The target is a four helix bundle protein from Bacteroidota, and the sequence used here may be just one domain of it.

Target sequence: MWPLYLADTKNFFIIARGSVTETMEHLSAAYDEKYIDENELNAGDAKCELVFKLVNGYINYLEKSKAQSK

The binder is a nanobody, numbered sequentially along its chain rather than by an antibody scheme.

Starting nanobody: QVQLQESGGGLVQAGGSLRLSCAASGRTHRIRGMGWFRKAPGKEREFVAAIYIILGTEYYADSVKGRFAFSRDNAKNTVYLQMNSLKPEDTAVYYCVAASRLSAEIYEPDVYNYWGQGTQVTVSS

Folding the sequences together gives this model.
């Protein structure tokens, strides 16, 4: 039986993944309003993409763990 | 407002190769992912491949892994799909797609905001 604290942990990471997507929208808006330049936008997007990949990888690991617990 | 222009489709014998191209224009700084879907007659649209634009993380459908590969020309906002070892089962209209958001649901057509007109790939036996 997959424990409840792992389900809560997965949910927190799902929220974090959504926050990364929201941050990228803020970066685009900042670029559009000229608060940041293209180099700053690209650097921020690269960091966000990396975090998204890592967070999503962990969510997938937890989903595999749940499926294996029967 | 992003426009996608595909090219490179055609007729090829089984075992052959084609390279699809997709050029993005318009507000391209909003693009976070690009990829390809395909539709064969009598089948639903099928995910083929996707790439996250900045870091270049690539995703492939199991049916094309090892045979299809991305490359890109960063200066021209263009992605390419090199399709090798083609099979009759690869026959379809191939659509370039783009997404303005990263998503874990990369296999789902609804994730992609922008779609090209499609290019026919026909693989004869």
């Amino acid at each position: 039986m997959w424990p409840l604290y792992l389900a809560d942990t997965k949910n927190f990471f799902i929220i974090a993944r959504g926050s990364v997507t929201e941050t990228m929208e803020h970066l685009s808006a900042a670029y559009d309003e000229k608060y940041i330049d293209e180099n700053e936008l690209n650097a921020g997007d690269a960091k966000c993409e990396l975090v998204f990949k890592l967070v999503n990888g962990y969510i997938n690991y937890l989903e595999k763990s749940k499926a294996q617990s029967k | 407002q992003v426009q996608l222009q595909e090219s490179g489709g055609g007729l090829v014998q089984a075992g052959g190769s084609l390279r699809l191209s997709c050029a993005a224009s318009g507000r391209t700084h909003r693009i976070r992912g690009m990829g390809w879907f395909r539709k064969a007659p009598g089948k639903e649209r099928e995910f083929v491949a996707a790439i996250y634009i900045i870091l270049g993380t690539e995703y492939y459908a199991d049916s094309v892994k090892g045979r299809f590969a991305f490359s890109r020309d960063n200066a021209k906002n263009t992605v390419y799909l090199q399709m090798n070892s083609l099979k009759p089962e690869d026959t379809a209209v191939y659509y370039c797609v783009a997404a303005s958001r990263l998503s874990a649901e990369i296999y789902e057509p609804d994730v992609y905001n922008y779609w090209g007109q499609g290019t026919q790939v026909t693989v004869s036996s």

The site covers two helical stretches of the target, from Arg17 to Asp32 and from Leu41 to Asn56. It mixes acidic residues (Glu25, Asp32, Asp45, Glu49) with nonpolar ones (Met24, Leu41, Ala46, Leu50, Phe52). Nothing here is measured: all structures and binding effects are computational predictions. Each variant is built on, and compared with, the best design so far, which we call the baseline.

## Two positions in CDR3

The binder's Ser103 only grazes the target's Phe52, and its Asp110 has no lasting contact. Is Ser103His/Asp110Glu predicted to be a better binder, a worse one or an equivalent one?

An equivalent one. His103 also just brushes Phe52, and Glu110 stays clear of the target. The interface hardly changes, and we keep the starting design.

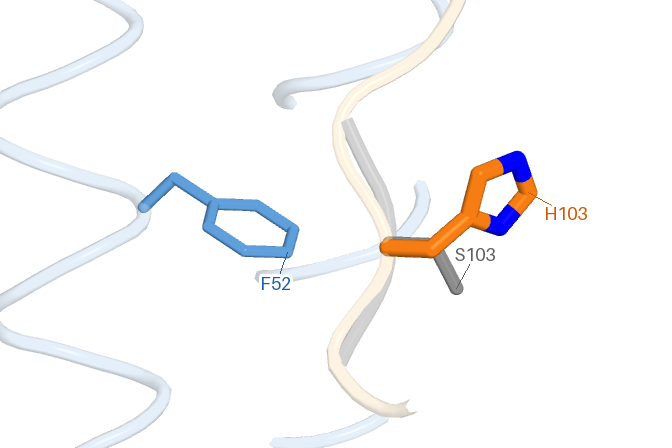
Ser103His beside the target's Phe52, with the old side chain in gray, the new one in orange and target residues in blue. The close-ups each come from a single predicted structure, whose polar contacts are dashed; the discussion ignores those that don't recur across predictions.

## Shorter side chains in CDR1 and CDR2

In CDR1, Arg32 lies against the target's Met24, hydrogen bonds to that residue's backbone and to Ser28, and forms a salt bridge with Asp45. In CDR2, Ile54 rests on the target's Asp45 and Ala46, with a backbone hydrogen bond to Glu49. Is Arg32Lys/Ile54Ala a gain, a loss or neutral for predicted binding?

A large gain, and it becomes the baseline. Lys32 gives up the bond to the Met24 backbone but keeps the other interactions. Ala54 retains the contacts of isoleucine and also touches Glu49. Less bulk may let the loops settle against the helices, though we can't credit either mutation alone.

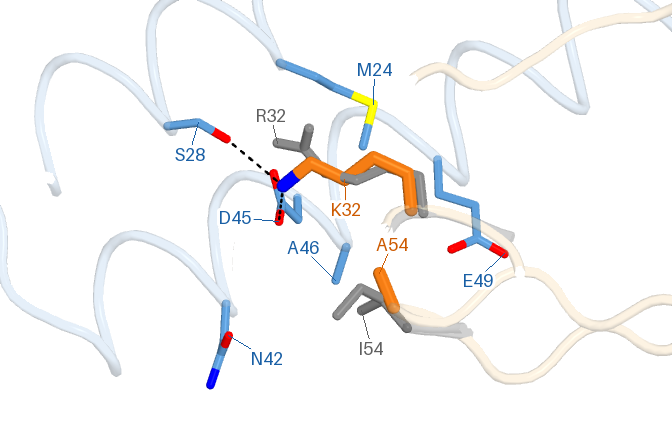
Arg32Lys/Ile54Ala with the target's Met24, Ser28, Asn42, Asp45, Ala46 and Glu49.

## The tyrosine at 52

The binder's Tyr52, in CDR2, leans on the target's Glu49 and Phe52. Would Tyr52Thr make the nanobody bind any differently in the model?

Yes, it is predicted to bind more strongly, and we carry it forward. Thr52 leaves Phe52 but stays against Glu49 and now hydrogen bonds to it. Nearby, the binder's Ala54 loses its contacts with Glu49, and Thr57 no longer rests against the target's Lys53. A short side chain whose hydroxyl reaches the carboxylate seems to suit this spot better than a ring, even with those losses.

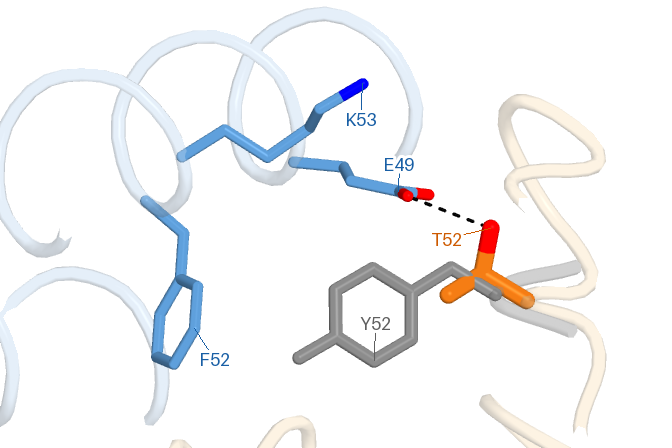
Tyr52Thr with the target's Glu49, Phe52 and Lys53.

## Positions 53 and 108

Neither Ile53 in CDR2 nor Glu108 in CDR3 is in regular contact with the target. Does Ile53Met/Glu108Leu show higher predicted affinity than the baseline?

No, it is comparable, and the baseline stands. Neither new side chain engages the target. The binder's Ala54 slips away from the target's Ala46, at no evident cost.

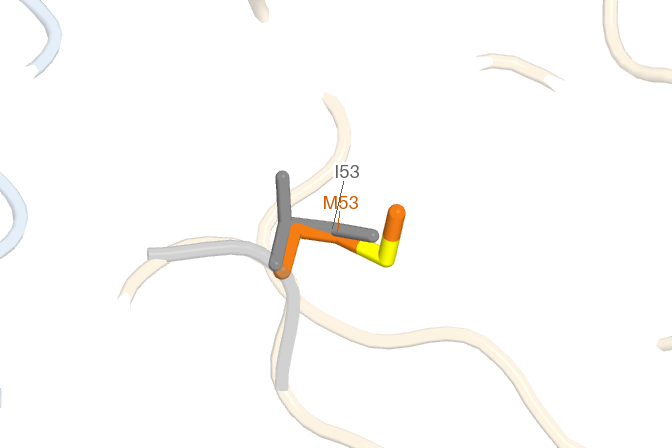
Ile53Met, with no target residue near enough to draw.

## Arginine, serine and phenylalanine

The binder's Ala54 sits on the target's Asp45 and Ala46, and Thr57 by now hydrogen bonds to Glu49 and Lys53. In CDR3, Leu102 nestles among the target's Met24, Glu49 and Phe52. With Ala54Arg/Thr57Ser/Leu102Phe, would the modelled complex be more or less stable?

Less stable, so the mutations are dropped. The contacts don't explain why: Ser57 and Phe102 keep the same partners, and Arg54 even adds packing and a hydrogen bond with the target's Asn42. Extra bulk at 54 or 102 may fit poorly, but that is a guess.

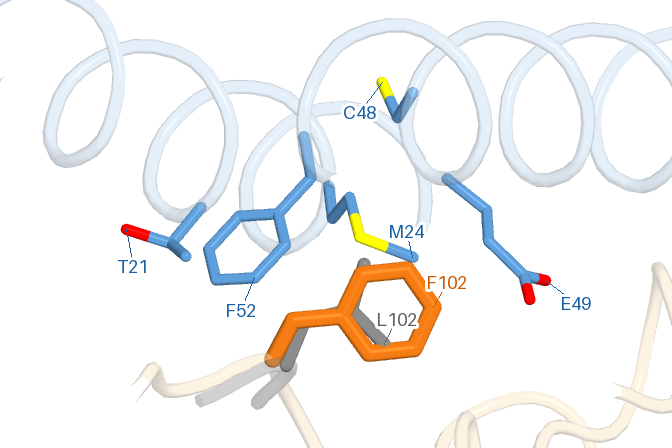
Leu102Phe among the target's Thr21, Met24, Cys48, Glu49 and Phe52.

## Valine, glycine and aspartate

The binder's Thr52 hydrogen bonds to the target's Glu49, and Leu102 lies against Met24, Glu49 and Phe52. Next door in CDR3, Arg101 hydrogen bonds to Thr21 and forms a salt bridge with Glu25. Is Thr52Val/Arg101Gly/Leu102Asp predicted to be worse at binding than the baseline?

Yes, far worse, and it is set aside. The nanobody can't be placed reliably, so there are no new contacts to read. Valine lacks threonine's hydroxyl, glycine has no side chain to offer Glu25, and aspartate would put a negative charge beside Glu49 in a largely greasy patch. Any of these could contribute.

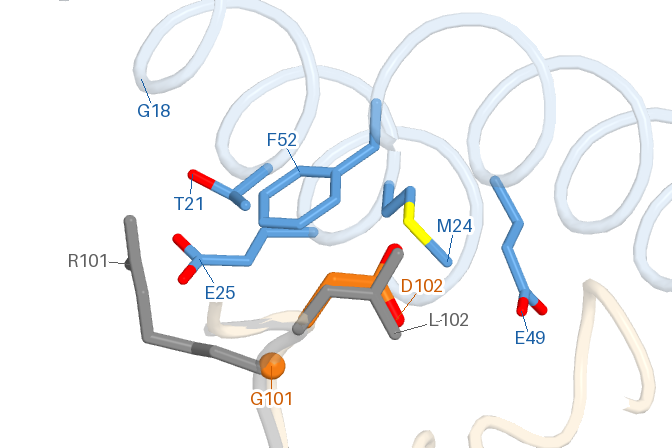
Arg101Gly/Leu102Asp laid onto the earlier design's pose, near the target's Thr21, Met24, Glu25, Glu49 and Phe52.

## Two arginines and a serine

In CDR1, Arg30 touches the target's Ser28 and pairs with Asp32. Arg101 engages Thr21 and Glu25, while Ser103 skims Phe52. Should we expect Arg30Thr/Arg101Glu/Ser103Gly to bind better, worse or equally well?

Worse, by the prediction, and we leave it behind. Thr30 makes only glancing contact with Ser28, as Gly103 does with Phe52. Glu101 puts a negative charge close to the target's Glu25. That repulsion is the likeliest cause, although the variant doesn't isolate it.

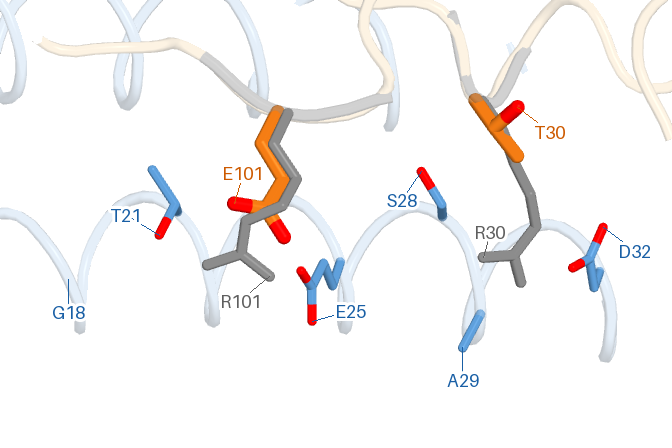
Arg30Thr/Arg101Glu near the target's Thr21, Glu25, Ser28 and Asp32.

## Positions 30 and 104

The binder's Arg30 contacts the target's Ser28 and Asp32, and Ala104 in CDR3 sits just within reach of Arg17, Phe52 and Asn56. Does Arg30Asn/Ala104Tyr count as a predicted gain, a loss or neither?

A loss, so the baseline holds. Asn30 has no salt bridge and hardly reaches Ser28, while Tyr104 lies against Arg17. The ring may be awkward at this edge of the site, but the contacts alone don't tell us which mutation is responsible.

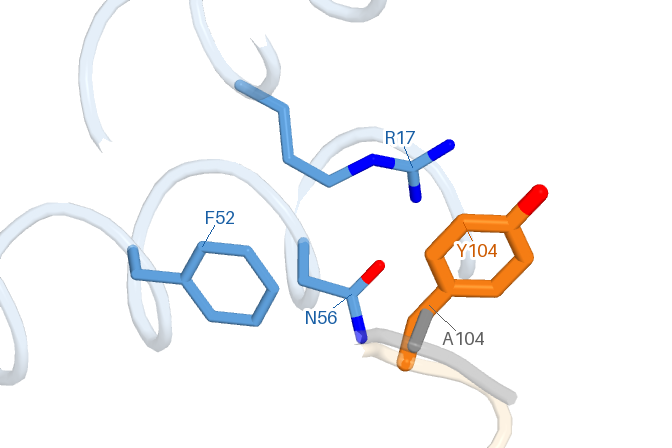
Ala104Tyr with the target's Arg17, Phe52 and Asn56.

## A tyrosine and a glycine

His29 in CDR1 rests against the target's Tyr31 and Leu41 and hydrogen bonds to Asp32. Ala54 covers Asp45 and Ala46. Would His29Tyr/Ala54Gly change how tightly the nanobody is expected to bind?

Yes, predicted binding is much weaker, and neither mutation is kept. Tyr29 preserves the contacts of histidine and adds packing with Ser28 and Asp32. Gly54 makes a backbone hydrogen bond to Glu49 but leaves Asp45 and Ala46, and the binder's Thr57 loses its bond to Glu49. Without alanine's methyl group, CDR2 may be looser and less well seated, though the tyrosine could share the blame.

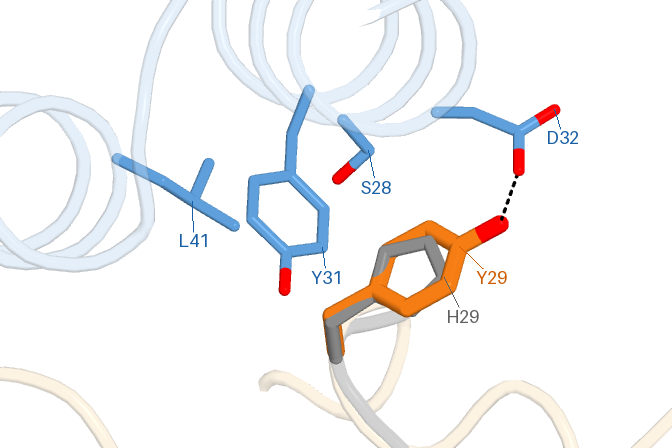
His29Tyr with the target's Ser28, Tyr31, Asp32 and Leu41.

## Positions 33, 106 and 110

Gly33 in CDR1, and Ile106 and Asp110 in CDR3, all lack a consistent partner on the target. Does Gly33Ala/Ile106Tyr/Asp110Glu have enhanced affinity in the model?

Yes, predicted affinity is enhanced, and all three mutations enter the baseline. None of the new residues engages the target, so contacts offer no explanation. They may support the shape of the loops, since alanine, for instance, restricts a backbone more than glycine does. Asp110Glu made no apparent difference alongside Ser103His, which hints that the other two matter more.

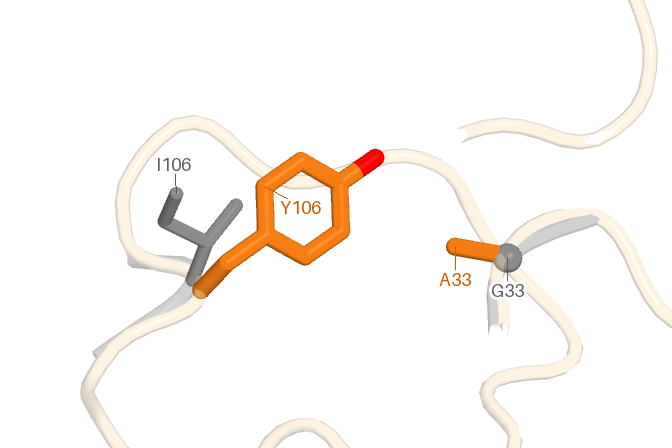
Gly33Ala/Ile106Tyr, with no target residue close enough to show.

## One mutation in each loop

The binder's Arg30 pairs with the target's Asp32, and Arg101 with Glu25. In CDR2, Leu55 lies across Ala46, Glu49 and Leu50, and its backbone hydrogen bonds to Glu49. If Arg30Phe/Leu55Arg/Arg101Asn went in, would the computed complex be more or less stable?

Far less stable, with no trustworthy binding position, so the baseline stays. Both arginines are gone, and a long charged side chain replaces a leucine that covered nonpolar surface. Leu55Arg is a plausible culprit, but the combination may also matter.

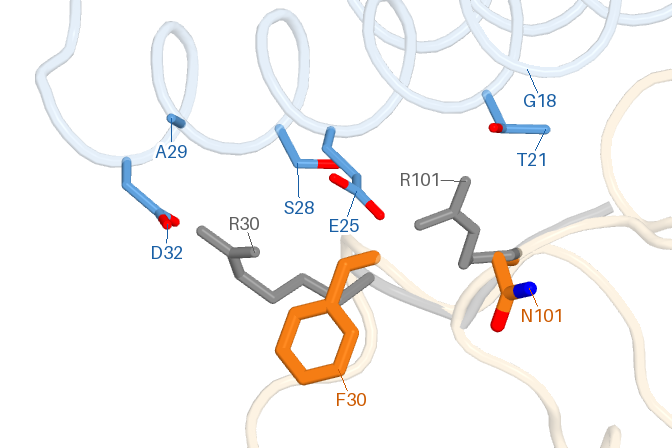
Arg30Phe/Arg101Asn laid onto the earlier design's pose, near the target's Thr21, Glu25, Ser28 and Asp32.

## Positions 99 and 108

Ala99 and Glu108, both in CDR3, make no sustained contact with the target. Is Ala99Ser/Glu108Leu expected to bind worse than the baseline?

No, it is predicted to be equivalent, and it isn't adopted. Ser99 and Leu108 also stay off the interface, which probably explains the indifference.

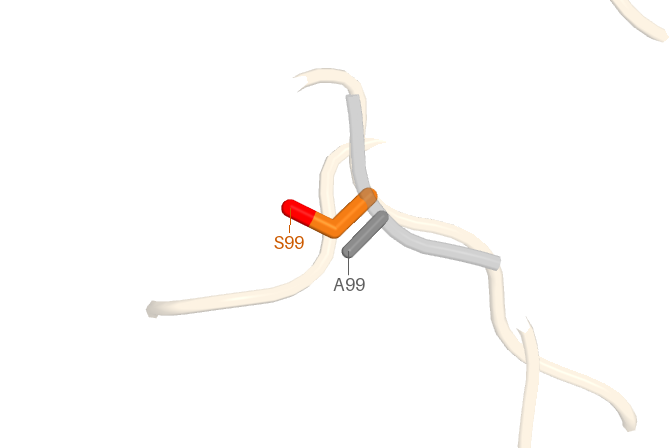
Ala99Ser, with no target residue within drawing range.

## Serine at 52

The binder's Thr52 both hydrogen bonds to the target's Glu49 and fits against it. Is Thr52Ser a better, worse or equivalent binder in the prediction?

A worse one, so threonine stays. Ser52 keeps the hydrogen bond but loses the packing, and the binder's Thr57 loses its own bond to Glu49. The only difference is a methyl group, which apparently fills space and helps hold this part of CDR2 in position.

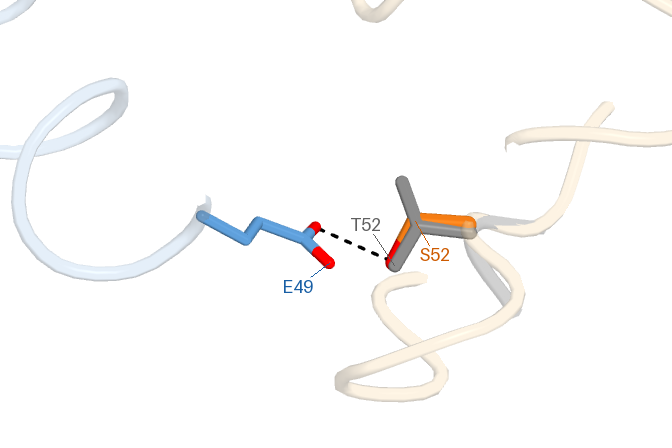
Thr52Ser beside the target's Glu49.

## Adding position 100

Like Ala99 and Glu108, Ser100 in CDR3 has no regular partner on the target. Is Ala99Ser/Ser100Leu/Glu108Leu a gain, a loss or neutral for computed binding?

Neutral, and the baseline is unchanged. None of the three new residues takes hold of the target, so the added leucines seem to have nothing to contribute there.

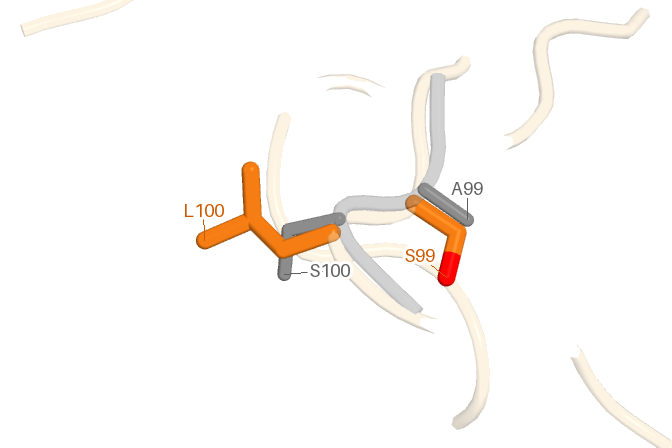
Ala99Ser/Ser100Leu, with no target residue nearby to draw.

## A charge reversal at 30

The binder's Arg30 lies against the target's Ser28 and forms a salt bridge with Asp32. Would Arg30Glu alter predicted binding?

No, it is essentially the same, and we keep arginine. Glu30 drops both contacts, so this salt bridge looks dispensable, perhaps because an exposed side chain can turn toward water. The earlier losses involving position 30 therefore more likely came from the accompanying mutations.

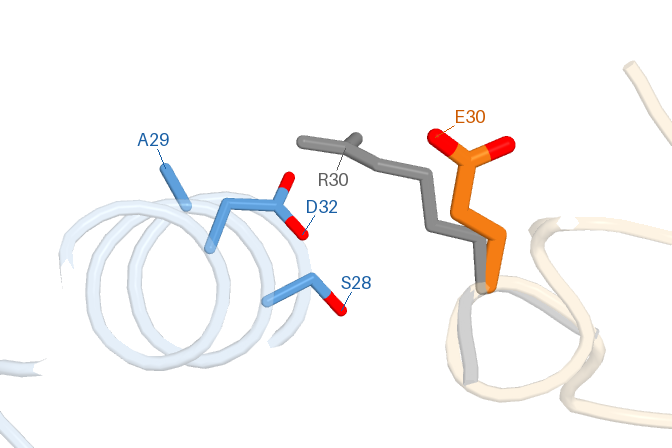
Arg30Glu near the target's Ser28, Ala29 and Asp32.

## Two asparagines and an isoleucine

The binder's Thr57 hydrogen bonds to the target's Glu49 and Lys53, Arg101 engages Thr21 and Glu25, and Leu102 touches Met24, Glu49 and Phe52. Does Thr57Asn/Arg101Asn/Leu102Ile show greater predicted affinity than the baseline?

No, it is comparable and isn't carried forward. Asn57 keeps the hydrogen bonds and leans on Lys53, while Ile102 has the same neighbors as leucine. Asn101 sits against Thr21 and hydrogen bonds to its backbone and to Glu25. Elsewhere, the binder's Ala104 closes in on Phe52, and His29 loses a contact with Ser28. Neutral hydrogen bonds can apparently stand in for the salt bridge at 101, which adds to the suspicion that Leu55Arg drove the earlier large loss.

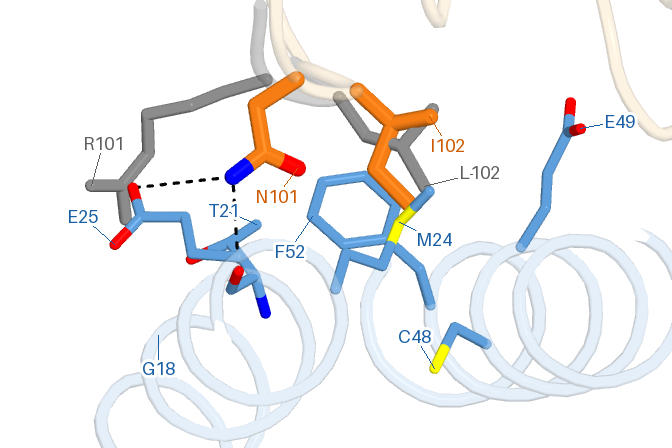
Arg101Asn/Leu102Ile near the target's Thr21, Met24, Glu25, Glu49 and Phe52.

## What this target wants

The best design overall carries Arg32Lys/Gly33Ala/Tyr52Thr/Ile54Ala/Ile106Tyr/Asp110Glu. It is predicted to bind far better than the starting nanobody, and its interface is modelled with confidence.

Final nanobody: QVQLQESGGGLVQAGGSLRLSCAASGRTHRIKAMGWFRKAPGKEREFVAAITIALGTEYYADSVKGRFAFSRDNAKNTVYLQMNSLKPEDTAVYYCVAASRLSAEYYEPEVYNYWGQGTQVTVSS

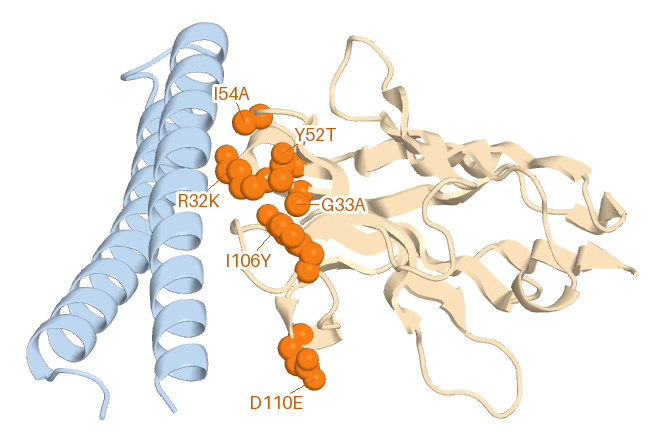
The final complex, with the target in pale blue, the binder in pale orange and side chains that differ from the start as orange spheres.

The predictions favor a compact CDR2 around the target's Glu49. The clearest preference is for threonine at binder position 52, which supplies both a hydroxyl and a methyl group and beats tyrosine and serine. The favored loop also has alanine at 54 over Asp45 and Ala46, leucine at 55 over Ala46 and Leu50, and a hydrogen bonding side chain at 57 for Glu49 and Lys53.

In CDR1, the favored design pairs Lys32 with the target's Asp45, and His29 and Arg27 with Asp32, while position 30 appears tolerant. In CDR3, the predictions favor a hydrogen bond donor at 101 for Thr21 and Glu25, and leucine or isoleucine at 102 against Met24 and Phe52. The framework's Lys76 adds a hydrogen bond to the target's Asn42. Away from the interface, Ala33, Tyr106 and Glu110 are favored as a set.

The changes to avoid come mostly from combined mutations, so each is tentative: acidic residues at 101 or 102, arginine at 55, glycine or arginine at 54, and larger aromatic side chains at 29, 102 or 104. Across these predictions, extra contacts are no guarantee of tighter binding, and modest side chains that fit the helices closely tend to do best.